# Substitutions in a minibinder against a bacterial 5'-deoxynucleotidase

Target sequence: MTNLYKKITHFVFELSNLKKFKHCGTKFAGIKDPDSLAEHALRASQIAYILAKLEEADIGKCILMTLTHDNGEIRVGDQHKISRRYFDIKPFEHKAFADQTRNLPRKIGRPLVELHQEFEDQKTLESHIARDADILETAFQAKEYYDNGYKTAKLWIESVKKQLKTTSAKKILKEMEKTHFTEWLTS

Starting minibinder: GLMRELNRAYARVVGLIAEDQGDNAAYRFIRELRQTVDEGAGLPPEEIVERVRPLAERVARRFKDPAAAQRYRRAAEVFLQIFLRVLRADS

Co-folded model of the target and the binder:
């Protein structure tokens, strides 16, 4: 009778692993304590809100796609090293996300799986915003490292610049490049 | 090309594991495979493949159905051979 809430509880406990898995930080030379998937998702989804407002897109879709896009990595692993060149993990990451949400009530789980598929397909404005938010967050992280002296982080910023699709994200990146990450402290 | 063949072979291996041992076993294989390859960065292609082989064999021993185990062993060997070809071409 209460299996619904036990299944929700299992889902919520599984999300704790987002706090334990490291986001992409090891690709920056000299970084020993990279941010977690949870820390990345927090800032990225706030960027997604801003981009959605500026682009007049569906805010809820943009936030949810960005917030949940890495949840499947709990099961398949987060890899940004040489193995990524050889093994396409996207179908298995999506399946893992579907498996994580399978036991949630259909009205809760099905929309999340559909949004995850929309994010993977990259065919809508909302999915472009969500991906831009995702990679723009990593560019901000790289800028912080760069301003702290990690010169190779510039390569990551340039890579993100080439991938951004929305006008708003491109404008924000240009301003980020001209702004020392500590300037807000004296504004 | 070779990359499409690799990913087809990879997906077949993952699918066979999922069918016999369940999705969690398939996810574990994916994680361990990727970790093994990443830890072998810079090693010769042959050495990378030889590090993956014990993983594939451990998975084979956990199969519940002997006929499925034999299909898996064949698919795993095809996968390893294609992966070796890809690594050699990339080096």
């Amino acid at each position: 009778m209460t299996n619904l809430y036990k299944k929700i509880t299992h889902f919520v406990f599984e999300l704790s692993n987002l706090k334990k898995f490291k986001h992409c930080g090891t690709k920056f030379a000299g970084i020993k304590d990279p941010d977690s998937l949870a820390e990345h998702a927090l800032r990225a989804s706030q960027i997604a809100y801003i981009l959605a407002k500026l682009e007049e897109a569906d805010i809820g879709k943009c936030i949810l796609m960005t917030l949940t896009h890495d949840n499947g990595e709990i099961r398949v692993g987060d890899q940004h090293k040489i193995s990524r060149r050889y093994f396409d993990i996207k179908p298995f990451e999506h399946k893992a996300f579907a498996d994580q949400t399978r036991n949630l009530p259909r009205k809760i789980g099905r929309p999340l799986v559909e949004l995850h598929q929309e994010f993977e397909d990259q065919k809508t404005l909302e999915s472009h915003i969500a991906r831009d938010a995702d990679i723009l967050e990593t560019a901000f992280q790289a800028k912080e490292y760069y301003d702290n002296g990690y010169k190779t982080a510039k390569l990551w910023i340039e890579s993100v610049k080439k991938q951004l699709k929305t006008t708003s994200a491109k404008k924000i990146l240009k301003e980020m490049e001209k702004t020392h990450f500590t300037e807000w402290l004296t504004s | 090309g070779l990359m499409r063949e690799l990913n087809r072979a990879y997906a077949r291996v993952v699918g066979l594991i999922a069918e016999d041992q369940g999705d969690n076993a398939a996810y574990r294989f994916i994680r361990e495979l990727r970790q093994t390859v990443d830890e072998g960065a810079g090693l010769p292609p042959e050495e990378i493949v030889e590090r993956v082989r014990p993983l594939a064999e451990r998975v084979a021993r956990r199969f519940k159905d002997p006929a499925a185990a034999q299909r898996y062993r064949r698919a795993a060997e095809v996968f390893l051979q294609i992966f070796l070809r890809v690594l050699r071409a990339d080096s």

All structures and changes in binding described here were computed, and none was measured in the laboratory.

## Contacts around target Tyr86 and Phe92

In design 1, the binder substitutions Asn7 to Phe, Ala41 to Val and Asp90 to Leu rendered the starting binder far less potent in the prediction. Asn7 had hydrogen-bonded to the backbone of target Tyr86 and Asp88, and Ala41 had rested on target Ile82. Asp90 had formed a salt bridge with target Arg85 and a hydrogen bond with target Tyr86. Phe and Leu cannot supply these polar interactions, which may explain the loss, but no reliable complex emerged to show it.

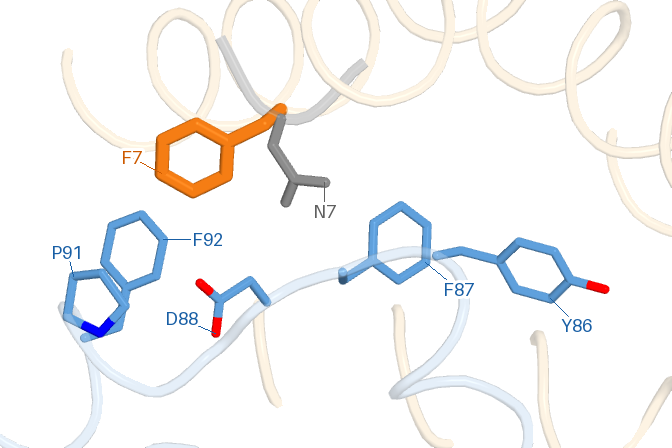
Asn7 to Phe near target Tyr86, Phe87 and Asp88, with the old side chain in gray, the new one in orange and target residues in blue. Each close-up shows one of several predicted models, with close polar atoms joined by dashes; the discussion ignores those that don't recur across predictions.

Design 2 combined Asn7 to Tyr, Tyr27 to Arg and Leu87 to Ser, which amounted to a large loss for predicted binding. Binder Tyr27 had lain against target Arg75, Val76 and Ala96 and hydrogen-bonded to Asp99, while binder Leu87 had covered part of target Tyr86. Losing these nonpolar surfaces or the Asn7 hydrogen bonds could have been responsible, although the variant could not be placed with confidence.

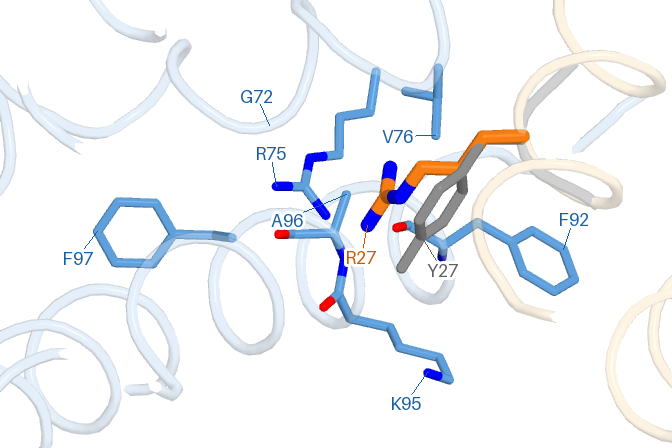
Tyr27 to Arg, laid onto the earlier design's pose, near target Arg75, Val76, Lys95 and Ala96.

According to the prediction, Ala11 to Glu made design 3 no better or worse at holding the target. Ala11 had only grazed target Phe92, whereas the longer Glu lay against it, and binder Asp38 gained contact with target His80. These gains may have been offset, because binder Asn7 lost its backbone hydrogen bonds and binder Ile30 left target Val76. The substitution was not kept.

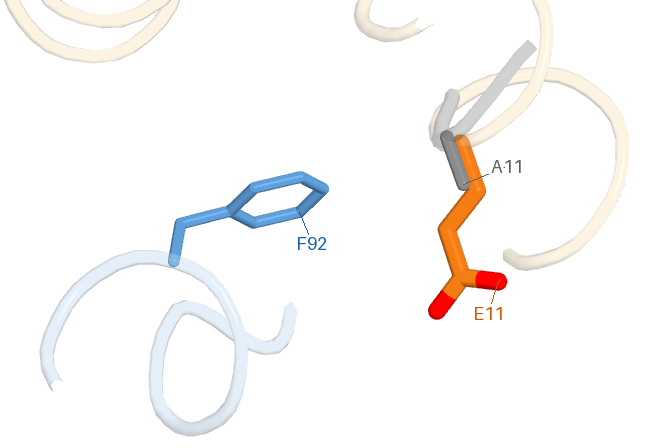
Ala11 to Glu beside target Phe92.

When the binder carried Asn7 to Gln, in design 4, its computed affinity held steady. Gln offers the same amide on a longer side chain, and it still reached the backbone of target Tyr86 and Asp88. The starting sequence remained the best design so far.

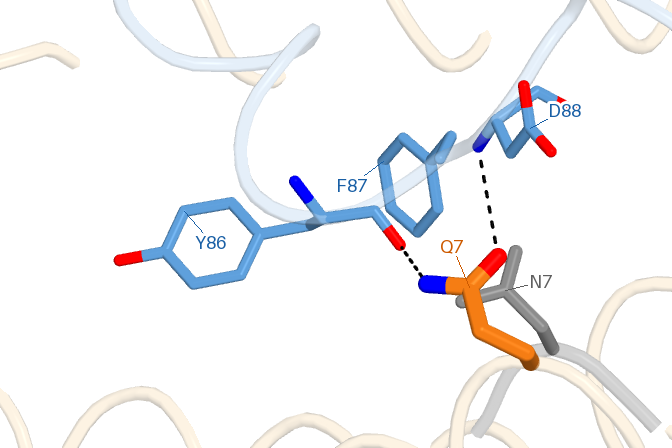
Asn7 to Gln beside target Tyr86, Phe87 and Asp88.

## Helix 2 and the other binder helices

With Asp23 to Glu, Arg34 to Trp and Leu87 to Lys, the modelled hold of design 5 loosened greatly. Binder Asp23 had paired with target Lys95, and binder Arg34 had hydrogen-bonded to the backbone of target Val76, Gly77 and Gln79. A rigid Trp might fit poorly against that loop, and Lys might cover target Tyr86 less well than Leu. Without a dependable model of the complex, neither explanation could be checked.

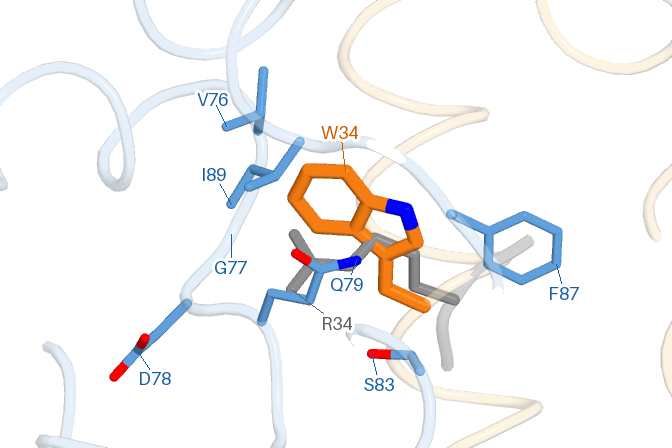
Arg34 to Trp near target Val76, Gly77, Gln79, Ser83 and Ile89.

Introducing Arg74 to Asp in design 6 gave essentially unchanged predicted binding. Neither residue at this helix 4 position made lasting contact with the target, which probably explains why the charge reversal was tolerated. It was not retained.

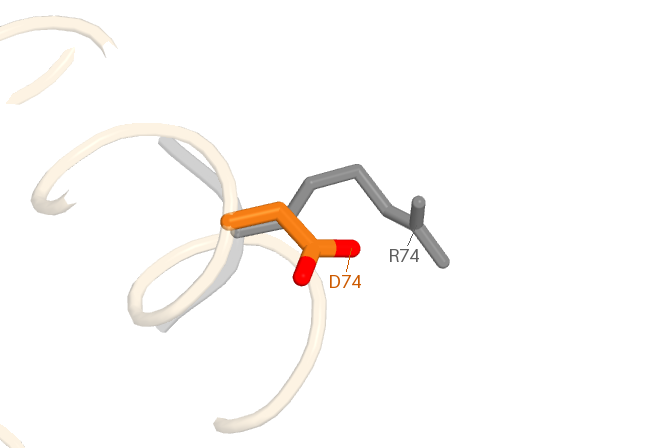
Arg74 to Asp, with no target residue close enough to be drawn.

In design 7, Asn7 to Gln, Tyr10 to Phe and Asp23 to Asn rendered the binder more potent in the prediction. Gln7 preserved the backbone hydrogen bonds, and Phe10 stayed on target Phe87 and Phe92, a nonpolar patch that seemed to have no need for a hydroxyl. Asn23 gave up the salt bridge with target Lys95 but hydrogen-bonded to target Asp99, which had been a like-charged neighbour of Asp23. Binder Leu6 lost contact with target Phe87.

Because Gln7 alone had been neutral, relief of charge repulsion or removal of the hydroxyl was a plausible source of the gain, though neither was isolated. All three substitutions were carried forward in the new best design so far.

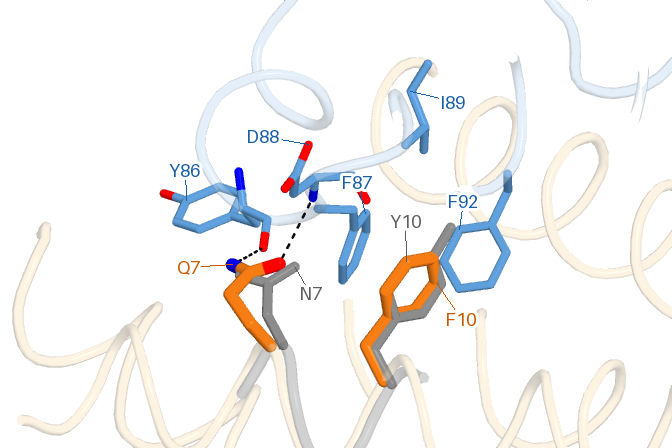
Tyr10 to Phe and Asn7 to Gln near target Tyr86, Phe87, Asp88 and Phe92.

Arg34 to Met, in design 8, was a further gain for predicted binding. Met gave up the hydrogen bonds to the backbone of target Val76 and Gly77 but still lay against target Ser83 and Ile89. Elsewhere, binder Leu6 regained target Phe87, while binder Val37 left it and binder Arg31 stopped packing against target Arg75. A flexible, uncharged side chain may suit this partly nonpolar site, particularly as the original Arg had sat near the like charge of target Arg84. This became the best design so far.

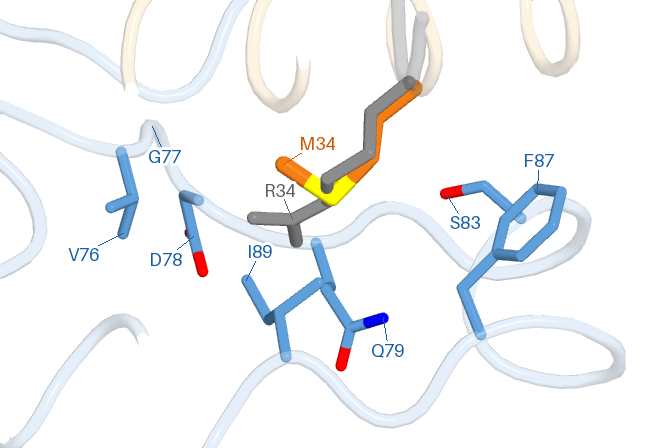
Arg34 to Met near target Val76, Gly77, Ser83 and Ile89.

## The surface around target Phe87

According to the prediction, Phe10 to Asp made design 9 worse at holding the target. The binder's ring had spanned target Phe87, Ile89 and Phe92, whereas Asp reached only Phe87. Binder Gln7 also lost its hydrogen bond to the backbone of target Asp88. A short, charged side chain was presumably a poor cover for this hydrophobic patch, and Phe10 was kept.

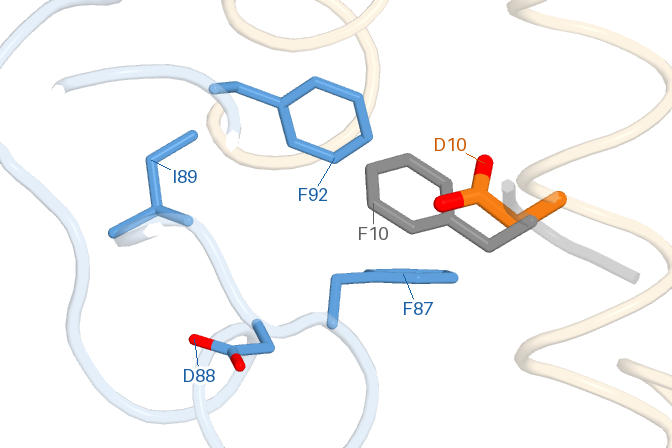
Phe10 to Asp among target Phe87, Ile89 and Phe92.

When the binder carried Met3 to Ile, Asp38 to Leu and Phe83 to Val, in design 10, its expected affinity fell. Binder Met3 and Phe83 had both lain against target Tyr86, and neither replacement did so, with Val83 only brushing target Phe87. Leu38 still touched target His80 but could not reproduce the hydrogen bonds from Asp38 to the backbone and side chain of target Ser83. Any of these losses could have contributed, and the substitutions were dropped.

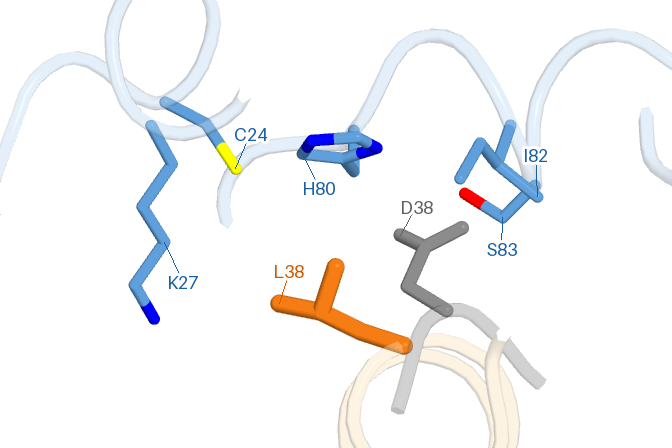
Asp38 to Leu near target His80, Ile82 and Ser83.

With Gln7 to Leu, Phe10 to Val and Asn24 to Glu, the computed hold of design 11 loosened sharply. Leu7 lacked the amide that had bonded to the backbone of target Asp88, and Val10 reached target Phe87 but not Ile89 or Phe92. Glu24, like Asn24, scarcely met target Arg75. The contacts pointed toward the helix 1 substitutions without distinguishing between them, and design 8 remained the best design so far.

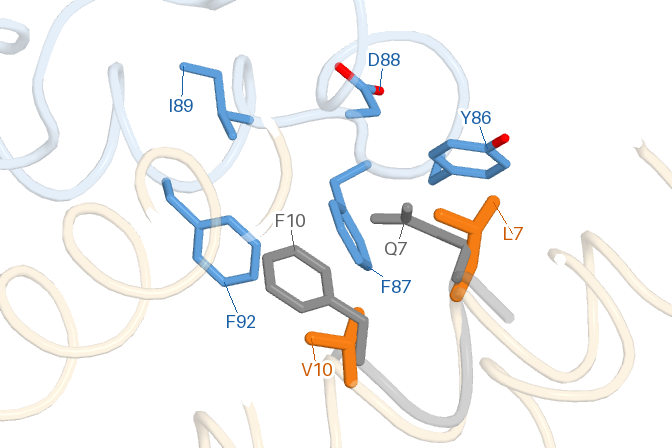
Phe10 to Val and Gln7 to Leu near target Phe87, Asp88, Ile89 and Phe92.

Introducing Ala11 to Glu into that background, in design 12, gave tighter predicted binding. Glu again reached target Phe92, presumably through the nonpolar part of its side chain. Binder Val37 and Ala41 gained contact with target Ile82, while binder Leu33 left target Phe87. Unlike in design 3, no hydrogen bond was lost at binder position 7, which may explain the different outcome. This became the best design so far.

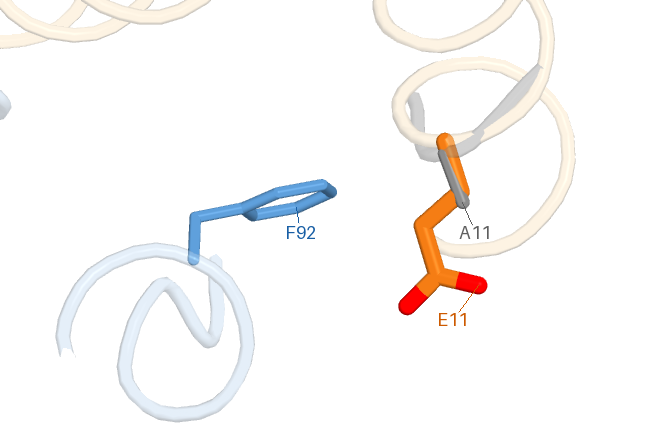
Ala11 to Glu next to target Phe92.

## Helix 2 between target Arg75 and Asp99

In design 13, Tyr27 to Ile, Ile30 to Val and Leu87 to His rendered the binder much less potent in the prediction. Binder Tyr27 had stretched across target Arg75, Val76, Lys95, Ala96 and Asp99, making hydrogen bonds that an Ile side chain cannot form. Binder Ile30 had contacted target Ile89 and Phe92, and binder Leu87 had contacted target Tyr86. The placement of the variant was too uncertain to reveal which change mattered.

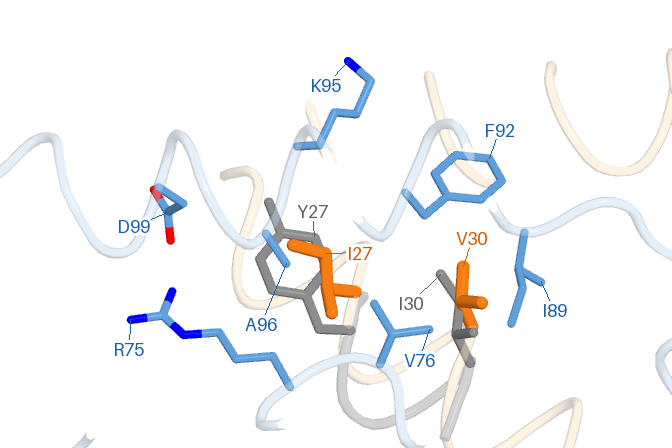
Tyr27 to Ile and Ile30 to Val near target Val76, Ile89, Phe92 and Asp99.

Phe10 to Leu, Tyr27 to His and Val37 to Arg, in design 14, amounted to a large loss for modelled binding. Leu10 no longer reached target Ile89. His27 kept the hydrogen bond to target Asp99 but lost contact with Val76 and the bonds to the backbone of Lys95 and Ala96. Arg37 exchanged target Ile82 for packing and a hydrogen bond with Tyr86, and binder Asp38 lost some of its contacts with target His80 and Ser83. The new interactions apparently did not compensate, and the substitutions were not kept.

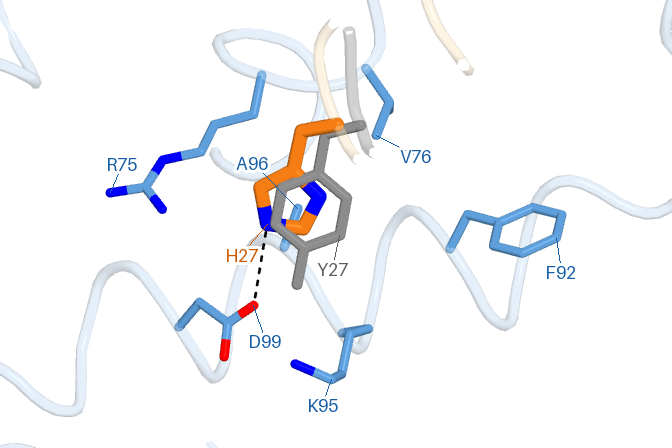
Tyr27 to His near target Arg75, Val76, Lys95, Ala96 and Asp99.

According to the prediction, Arg31 to Leu made design 15 worse at holding the target. Leu stayed on target Val76 but lost contact with Gly77 and the hydrogen bond to the Arg75 backbone. Farther along the helix, binder Met34, Val37 and Asp38 also shed contacts. The long hydrogen-bond donor may therefore have helped to seat helix 2, and Arg31 was retained.

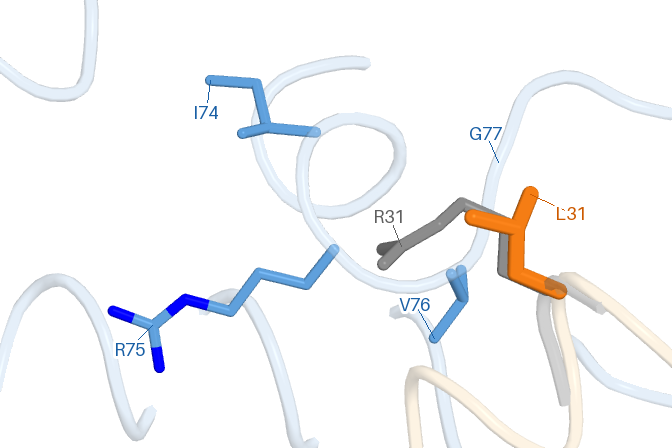
Arg31 to Leu beside target Arg75, Val76 and Gly77.

## What the predictions favored at this interface

Design 12 was the best overall, with a confidently modelled interface and far stronger predicted binding than the start. It carried Asn7 to Gln, Tyr10 to Phe, Ala11 to Glu, Asp23 to Asn and Arg34 to Met.

Final minibinder: GLMRELQRAFERVVGLIAEDQGNNAAYRFIRELMQTVDEGAGLPPEEIVERVRPLAERVARRFKDPAAAQRYRRAAEVFLQIFLRVLRADS

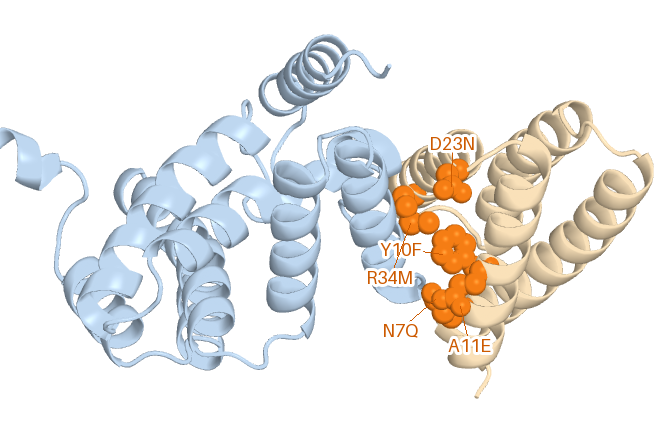
The whole final complex, with the target in pale blue, the binder in pale orange and side chains that differ from the start as orange spheres.

The predictions favored broad hydrophobic coverage of target Tyr86, Phe87, Ile89 and Phe92. On the binder, this meant an aromatic ring at position 10 and flexible, uncharged Met at 34, with Glu11 helping at the edge in the improved background. Binder Met3, Ile30, Phe83 and Leu87 completed the cover, although they were changed only in combinations.

Around this patch, the favored binder residues offered specific polar partners. An amide at position 7 and Arg at 31 bonded to target backbone, Tyr27 and neutral Asn23 met target Asp99, Asp38 engaged target Ser83, and Asp90 paired with target Arg85. Of these, only Arg31 was shown by a single substitution to matter.

The predictions argued against a short, charged residue at binder position 10 and against Leu at 31. Less directly, they disfavored replacing Tyr27 or Leu87, shrinking the rings at 10 and 83, and removing the hydrogen-bonding groups at 7, 38 and 90.